Designing a nanobody against a bacterial Mth938-like protein

The target was a bacterial Mth938-like domain-containing protein: MLQLESIKDAYSFHSYDKHSAKLIKPDNNVHTNHSTENDLIEISSTTMIYKNVLKSDNLPASFNEFNEQCIENLLEYDAEIFLIGTGSSSRFPDKSILQYIAGNKLSIDFMDTGAASRTYNILTGEYRKVAVLIFFK

The starting nanobody, numbered sequentially like the target, was: QVQLVESGGGLVQPGGSLRLSCVDSRSGVSYILSNWYRQAPGKERELVAALILSSVTKYADSVKGRFTISRDNAKNTVYLQMRDLKPEDTAVYYCNLLDRDTGEYLPWGQGTQVTVSS

Modelled complex:
């Protein structure tokens, strides 16, 4: 269990396993309330999360399909940091993608999905603008 | 036992430069946040600079354009390059690292003294 409390204006990760994660919905109320079970959303397919936006349609099913189009779609969000959760183990994209990221000086970091979930929670708790694209495969 | 060691401080004249180092004795460690704080006599510890993950930097207004935070992954060292130093920069400087694997900040080190005077 990563977090029990909701965060204003942003989804956060409650828990995860190899195949899925549970998210806490954003809470516009003051910080005194704990999230209830009815405030949890389960995700089990590739999902983009930024602030109160949660998108799962038109995304590749597995990290092996990560490409420049995924990056271009992510960059439409006004985030300062972009995280890619690569599934149960840490993986890197093809060399050409890494060269594209470096050449354009993009702030995109790859890590296993557990690390991405923890990092996202910490950064959103610090009120940073962070978007995360989570793969389970 | 993990210990952070700050170094590179000293006595410097106004307008001078110093490069502070923060060394973590472990190897292969990644950080979510790498921060430099400072504490002047009679004041609370204040954030001076932050490096978020690999590339995003933030600075206190009082040091923007004069200080640069960076990291050398091979040496597992976080740096604070300070230029155009002023008497008001006089403080003990501390690094503060948030470990990516544990999600916890490392214990504070002893800091390194920076004194700017003629």
């Amino acid at each position: 269990m990563l977090q029990l409390e909701s965060i204003k204006d942003a989804y956060s990760f409650h828990s995860y396993d190899k195949h899925s994660a549970k998210l806490i919905k954003p809470d516009n109320n003051v910080h005194t309330n704990h999230s209830t079970e009815n405030d949890l959303i389960e995700i089990s397919s590739t999902t983009m999360i930024y602030k109160n936006v949660l998108k799962s349609d038109n995304l590749p099913a597995s990290f092996n399909e990560f490409n420049e189009q995924c990056i271009e779609n992510l960059l439409e969000y006004d985030a300062e940091i972009f995280l890619i959760g690569t599934g149960s183990s840490s993986r890197f994209p093809d060399k050409s993608i890494l060269q594209y990221i470096a050449g354009n000086k993009l702030s995109i970091d790859f890590m296993d999905t557990g690390a991405a979930s923890r990092t996202y929670n910490i950064l959103t708790g610090e009120y940073r603008k962070v978007a995360v694209l989570i793969f389970f495969k | 036992q993990v210990q952070l060691v700050e170094s590179g401080g000293g006595l410097v004249q106004p307008g001078g430069s110093l490069r502070l180092s923060c060394v973590d004795s472990r190897s292969g460690v990644s950080y979510i946040l790498s921060n430099w704080y400072r504490q002047a006599p009679g004041k609370e510890r204040e954030l001076v600079a932050a490096l978020i993950l690999s590339s995003v930097t933030k600075y206190a207004d009082s040091v923007k354009g004069r200080f640069t935070i960076s990291r050398d992954n091979a040496k597992n060292t976080v740096y604070l390059q300070m230029r155009d130093l002023k008497p008001e920069d006089t403080a003990v400087y501390y690094c503060n690292l948030l470990d990516r694997d544990t999600g916890e900040y490392l214990p504070w080190g002893q800091g390194t003294q920076v004194t700017v005077s003629s």

All structures were computed, and the effect of each mutation was inferred from the predicted interface rather than measured.

The first mutant changed Leu98 to Asn and Asp101 to Leu, both in CDR3. Predicted affinity was essentially unchanged. Leu98 had rested against the target's Ile122, which the polar Asn only grazed, and position 101 stayed at the fringe of target Arg118. Elsewhere, the binder's Leu33 gained packing with target Leu123 and its Tyr105 a hydrogen bond to target Glu126, perhaps offsetting the loss. The starting design remained the parent sequence.

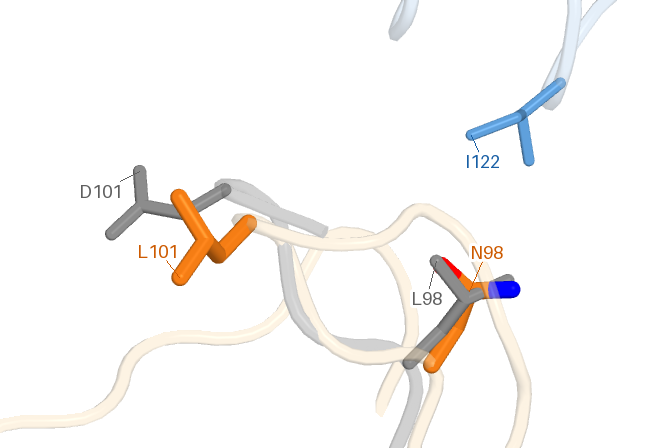
Leu98 to Asn and Asp101 to Leu with target Ile122, showing old side chains in gray, new ones in orange and target residues in blue. Throughout, dashed lines are the polar contacts of just the one model drawn; some don't hold up in repeat predictions, and the text doesn't count them.

The next mutant combined Ile52 to Leu and Ser55 to Phe in CDR2 with Tyr105 to Asn in CDR3. Predicted affinity was far lower, and the nanobody could not be placed reliably. Ile52 had nestled against the target's Ile81, Leu123 and Arg128, Ser55 had hydrogen bonded to target Ser107, and Tyr105 had only brushed target Glu126. Leu branches differently from Ile, and Phe is bulky and lacks a hydroxyl, so either could have disturbed CDR2, but no mutation could be singled out. None was kept.

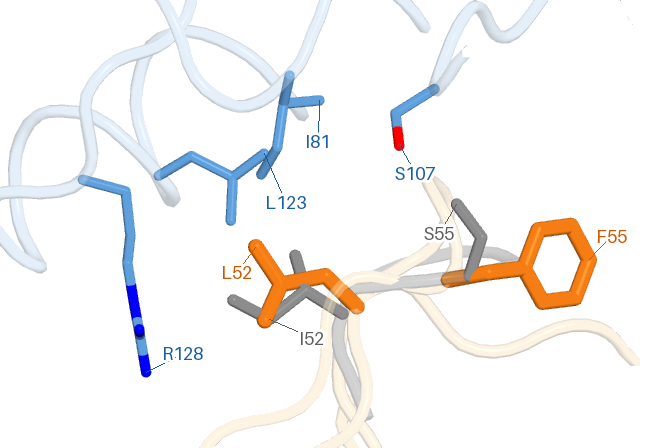
Ile52 to Leu and Ser55 to Phe, laid onto the parent's pose, with target Ile81, Ser107, Leu123 and Arg128.

Ala50 to Asp, in CDR2, had a positive predicted effect. Ala had made no lasting contact, whereas Asp formed a salt bridge with the target's Arg128. The binder's Leu53 also picked up target Ile81, while its Ser54 and Ser55 lost their hydrogen bonds to target Asp109 and Ser107. Pairing a carboxylate with the positive arginine apparently outweighed those losses, and this mutant became the parent sequence.

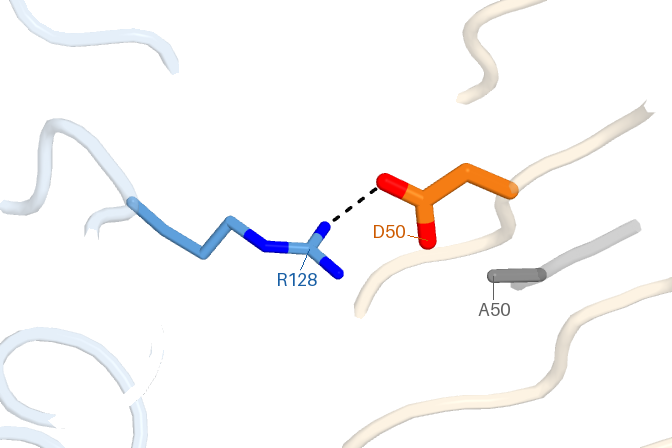
Ala50 to Asp with target Arg128.

Val56 to Phe in CDR2 was then paired with Leu98 to Ile in CDR3, and predicted affinity was higher. Val56 had lain against the target's Glu80 and Ile81, while Phe lay against Glu80 and Ser107. At position 98, Ile kept the same target partners as Leu, Ile122 and Glu126. The ring may have covered more surface, or Ile may have fitted more snugly, but the two were not separated. Both were carried forward.

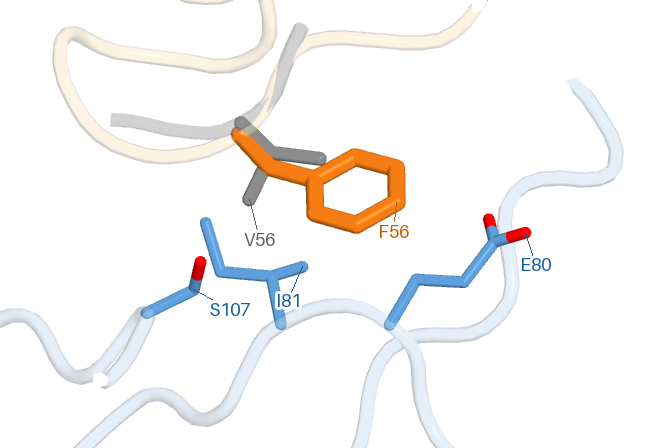
Val56 to Phe with target Glu80, Ile81 and Ser107.

With Leu33 to Ile, in CDR1, the predicted effect was positive. Leu had touched the target's Leu123, Glu126 and Arg128, and Ile kept only Leu123 and Glu126. Target Ile81 meanwhile exchanged the binder's Leu53 for its Phe56. The contacts alone did not explain the gain, although a side chain branched closer to the backbone may have left more room around Arg128. Ile33 joined the parent sequence.

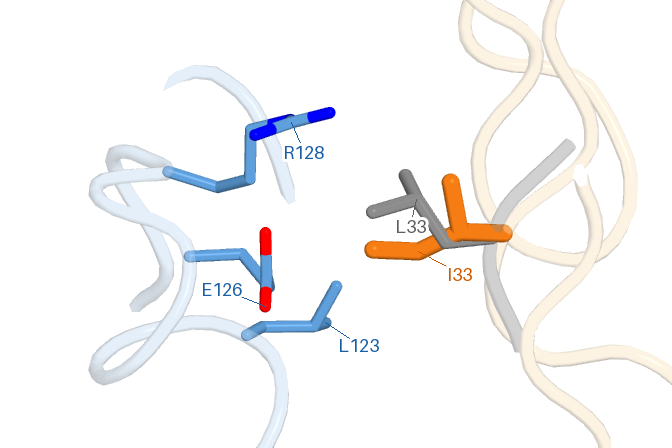
Leu33 to Ile with target Leu123, Glu126 and Arg128.

A triple mutant carried Asp50 to Ala, Leu53 to Gly and Ile98 to Leu. Its predicted affinity was much lower, with no dependable binding mode. It removed the charge that paired with target Arg128 and the CDR2 side chain that covered target Asp109 and Thr119, and it reshaped the contact with target Ile122 and Glu126. Gly also makes a loop more flexible. This mutant could not apportion the damage, and it was discarded.

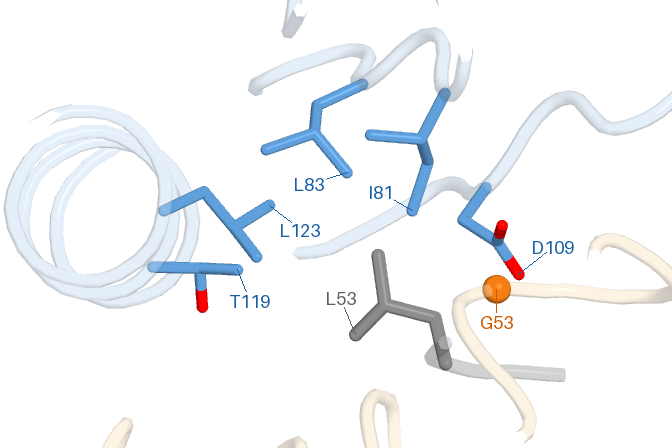
Leu53 to Gly with target Ile81, Leu83, Asp109, Thr119 and Leu123.

Asp50 to Ala was next made alone, and the predicted effect was strongly negative. The salt bridge gave way to a glancing contact with target Arg128, and the binder's Lys58 now sat close to that arginine, positive beside positive. Asp50 therefore seemed both to supply an attraction and to ease a repulsion. Its removal by itself could have accounted for much of the triple mutant's fall. The parent sequence kept Asp50.

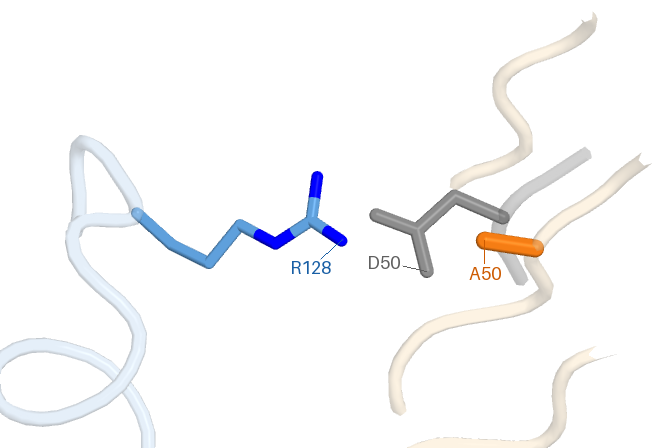
Asp50 to Ala with target Arg128.

Three CDR3 mutations followed together: Arg100 to Met, Gly103 to Trp and Leu106 to Ser. Predicted affinity came out higher. Arg100 had hydrogen bonded to the target's Thr119, whereas Met settled against target Met111. Gly103 had scarcely reached the target's Ile122, but Trp spread across Ala115, Arg118 and Ile122 on that helix. Position 106 made no stable contact in either form, and the binder's Ile32 drew back from target Thr119, Ile122 and Leu123. Added hydrophobic contact was a plausible cause, though no single mutation could be credited. All three entered the parent sequence.

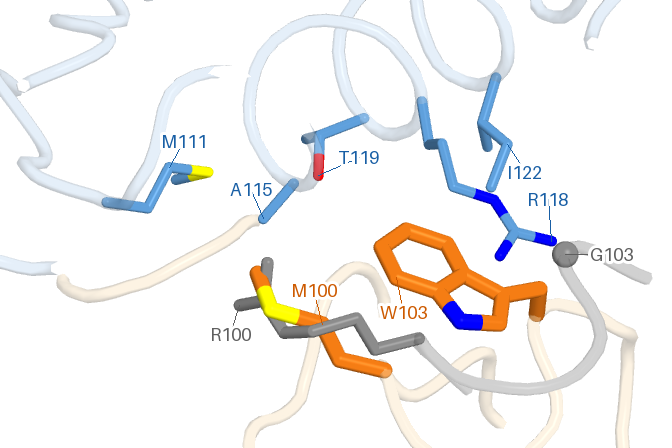
Gly103 to Trp and Arg100 to Met with target Met111, Ala115, Arg118, Thr119 and Ile122.

For Ile33 to Tyr, the predicted effect was negative. In this parent, Ile33 packed only against target Leu123. Tyr reached the target's Ile122, Leu123, Glu126 and Arg128 and hydrogen bonded to the last two, while the binder's Ile32 regained target Thr119 and Ile122. However, the binder's Lys58 again approached target Arg128. Crowding or charge repulsion may have cancelled the new interactions, a reminder that more contacts need not mean higher predicted affinity. Ile33 stayed.

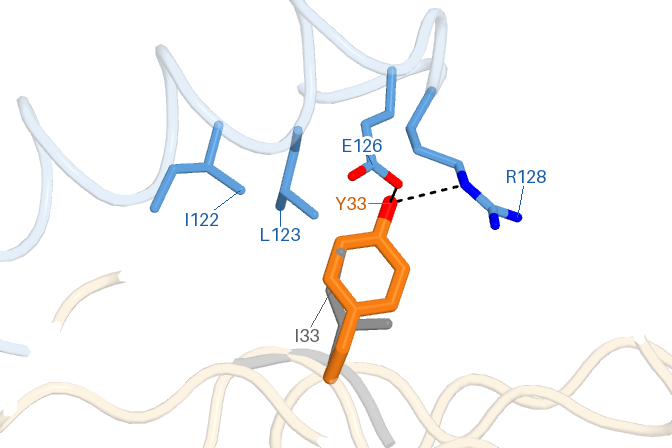
Ile33 to Tyr with target Ile122, Leu123, Glu126 and Arg128.

Another mutant joined Ile32 to Asp in CDR1 with Phe56 to Tyr and Tyr105 to Glu. Predicted affinity was far lower, and the complex had no well-defined arrangement. Ile32 had skimmed the target's Thr119, Ile122 and Leu123, Phe56 had covered its Glu80 and Ile81, and Tyr105 had both packed against and hydrogen bonded to its Glu126. Acids beside a hydrophobic patch and a glutamate were plausible liabilities, as was the added hydroxyl, but their shares were unknown. The parent sequence was retained.

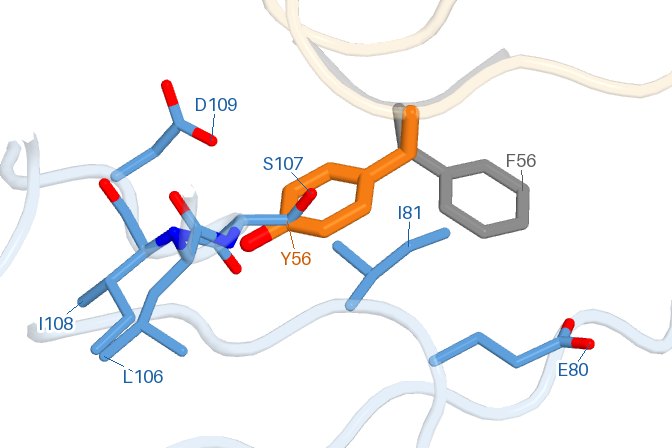
Phe56 to Tyr, laid onto the parent's pose, with target Glu80, Ile81, Leu106, Ser107, Ile108 and Asp109.

Phe56 to Leu together with Tyr105 to Pro had a large negative predicted effect, leaving the docking uncertain. The mutant gave up the ring against target Glu80 and Ile81 as well as the hydrogen bond partner of target Glu126. Pro also restricts the backbone and may have distorted CDR3. Either change could have been responsible, and neither was adopted.

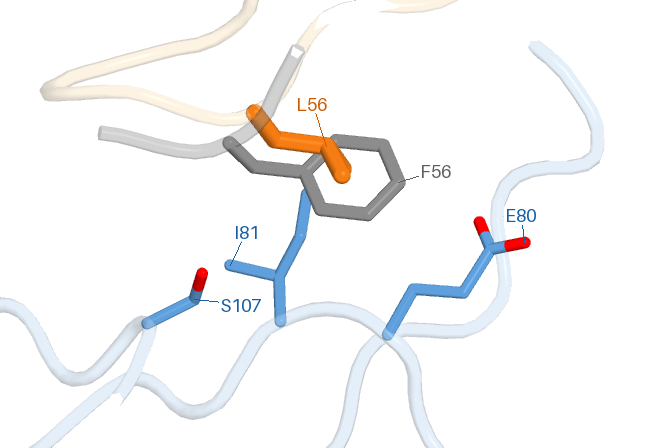
Phe56 to Leu with target Glu80, Ile81 and Ser107.

Ile98 to Pro, Trp103 to Phe and Tyr105 to Phe were then combined in CDR3. Predicted affinity was much lower, and no trustworthy complex emerged. Ile98 and Trp103 had shared the target's Ile122, with Trp also covering its Ala115 and Arg118. Pro may have bent the base of the loop, Phe103 offered a smaller ring, and Phe105 lacked the hydroxyl for target Glu126. These possibilities remained unresolved, and the mutant was dropped.

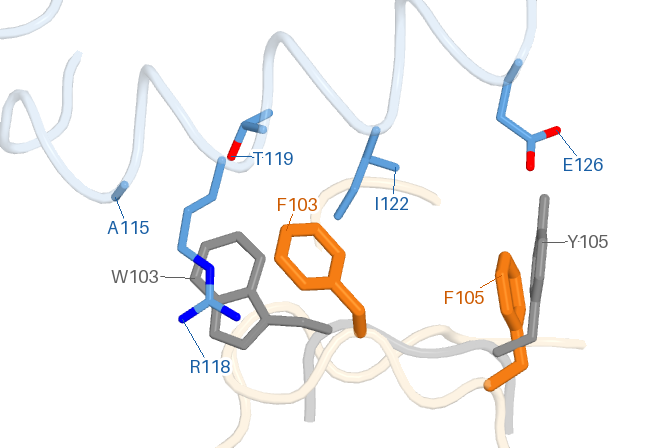
Trp103 to Phe and Tyr105 to Phe, laid onto the parent's pose, with target Ala115, Arg118, Thr119, Ile122 and Glu126.

Ser55 to Ala left predicted affinity about the same. The hydrogen bond to target Ser107 disappeared, and Ala only lightly touched the target's Leu106 and Ser107. That bond evidently contributed little, perhaps because water can satisfy such groups equally well. The parent sequence kept Ser55.

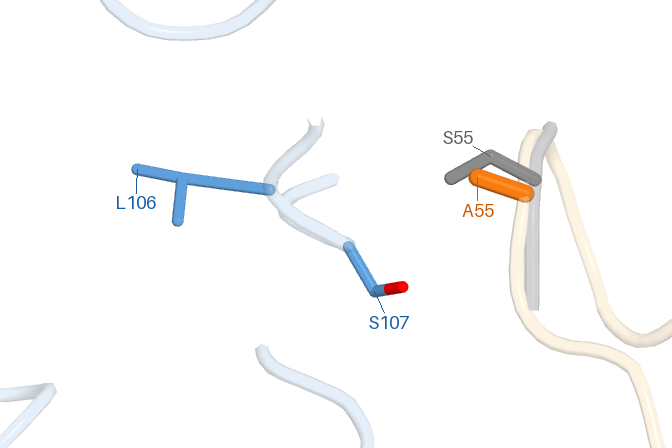
Ser55 to Ala with target Leu106 and Ser107.

The predicted effect of Ile32 to Phe was strongly negative, and the nanobody's position became unreliable. Ile32 had made only faint contact with the target's Thr119, Ile122 and Leu123, so lost contacts hardly explained the result. The larger ring may have crowded the target's helix or altered the neighboring binder loops. Ile32 was retained.

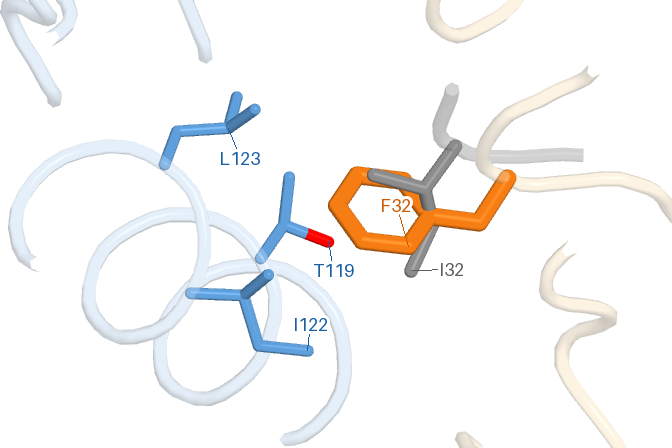
Ile32 to Phe with target Thr119, Ile122 and Leu123.

With Tyr105 to His, the predicted effect was roughly neutral. Like Tyr, His offered a flat ring and a hydrogen bond to target Glu126. The binder's Ile32 gained target Thr119 and Leu123 and its Ile33 gained Glu126, while its Trp103 lost target Ala115 and Ile122. These shifts appeared to balance, and the parent sequence kept Tyr105.

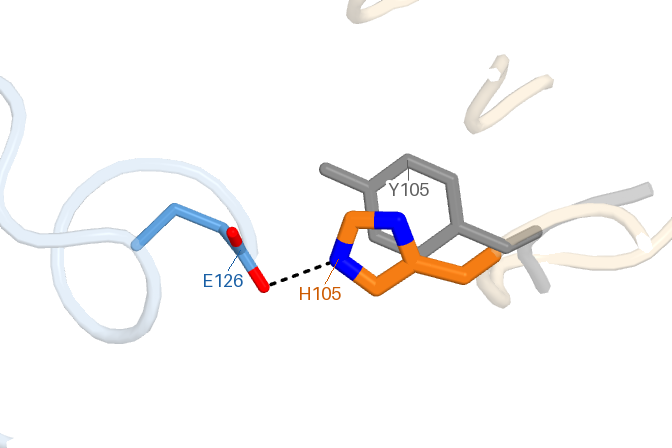
Tyr105 to His with target Glu126.

The best design carried Leu33 to Ile, Ala50 to Asp, Val56 to Phe, Leu98 to Ile, Arg100 to Met, Gly103 to Trp and Leu106 to Ser. Its interface was confidently modelled, and its predicted affinity was far higher than at the start.

Its sequence was: QVQLVESGGGLVQPGGSLRLSCVDSRSGVSYIISNWYRQAPGKERELVADLILSSFTKYADSVKGRFTISRDNAKNTVYLQMRDLKPEDTAVYYCNLIDMDTWEYSPWGQGTQVTVSS

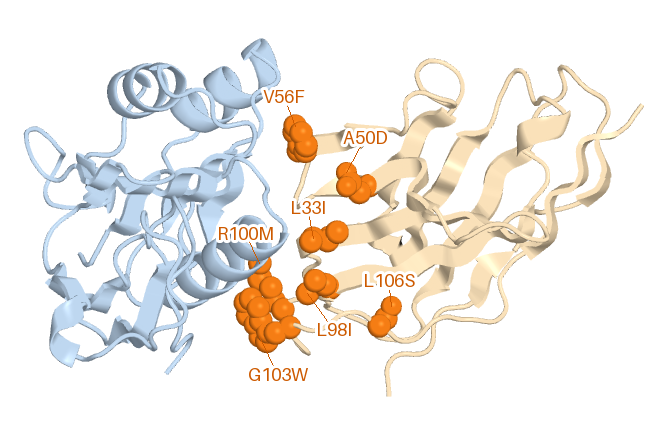
The whole final complex, with the target in pale blue, the binder in pale orange and side chains that differ from the start as orange spheres.

Overall, the predictions favored a binder with an acid at position 50 facing target Arg128, and Ile rather than Leu or Tyr at position 33 against target Leu123. Hydrophobic side chains carried much of the rest, although they were never tested singly: Ile52 and Phe56 around target Ile81, Leu53 over target Asp109 and Thr119, Met100 on target Met111, and Ile98 and Trp103 around target Ile122. Ser54 hydrogen bonded to target Asp109, position 55 accepted Ser or Ala, and position 105 accepted Tyr or His, both rings able to hydrogen bond to target Glu126. The predictions argued against aromatic bulk at positions 32 and 33 and against leaving target Arg128 without its acid while the binder's Lys58 lay nearby. Prolines in CDR3 and acids at positions 32 and 105 were also suspect, though only on the evidence of combined mutants.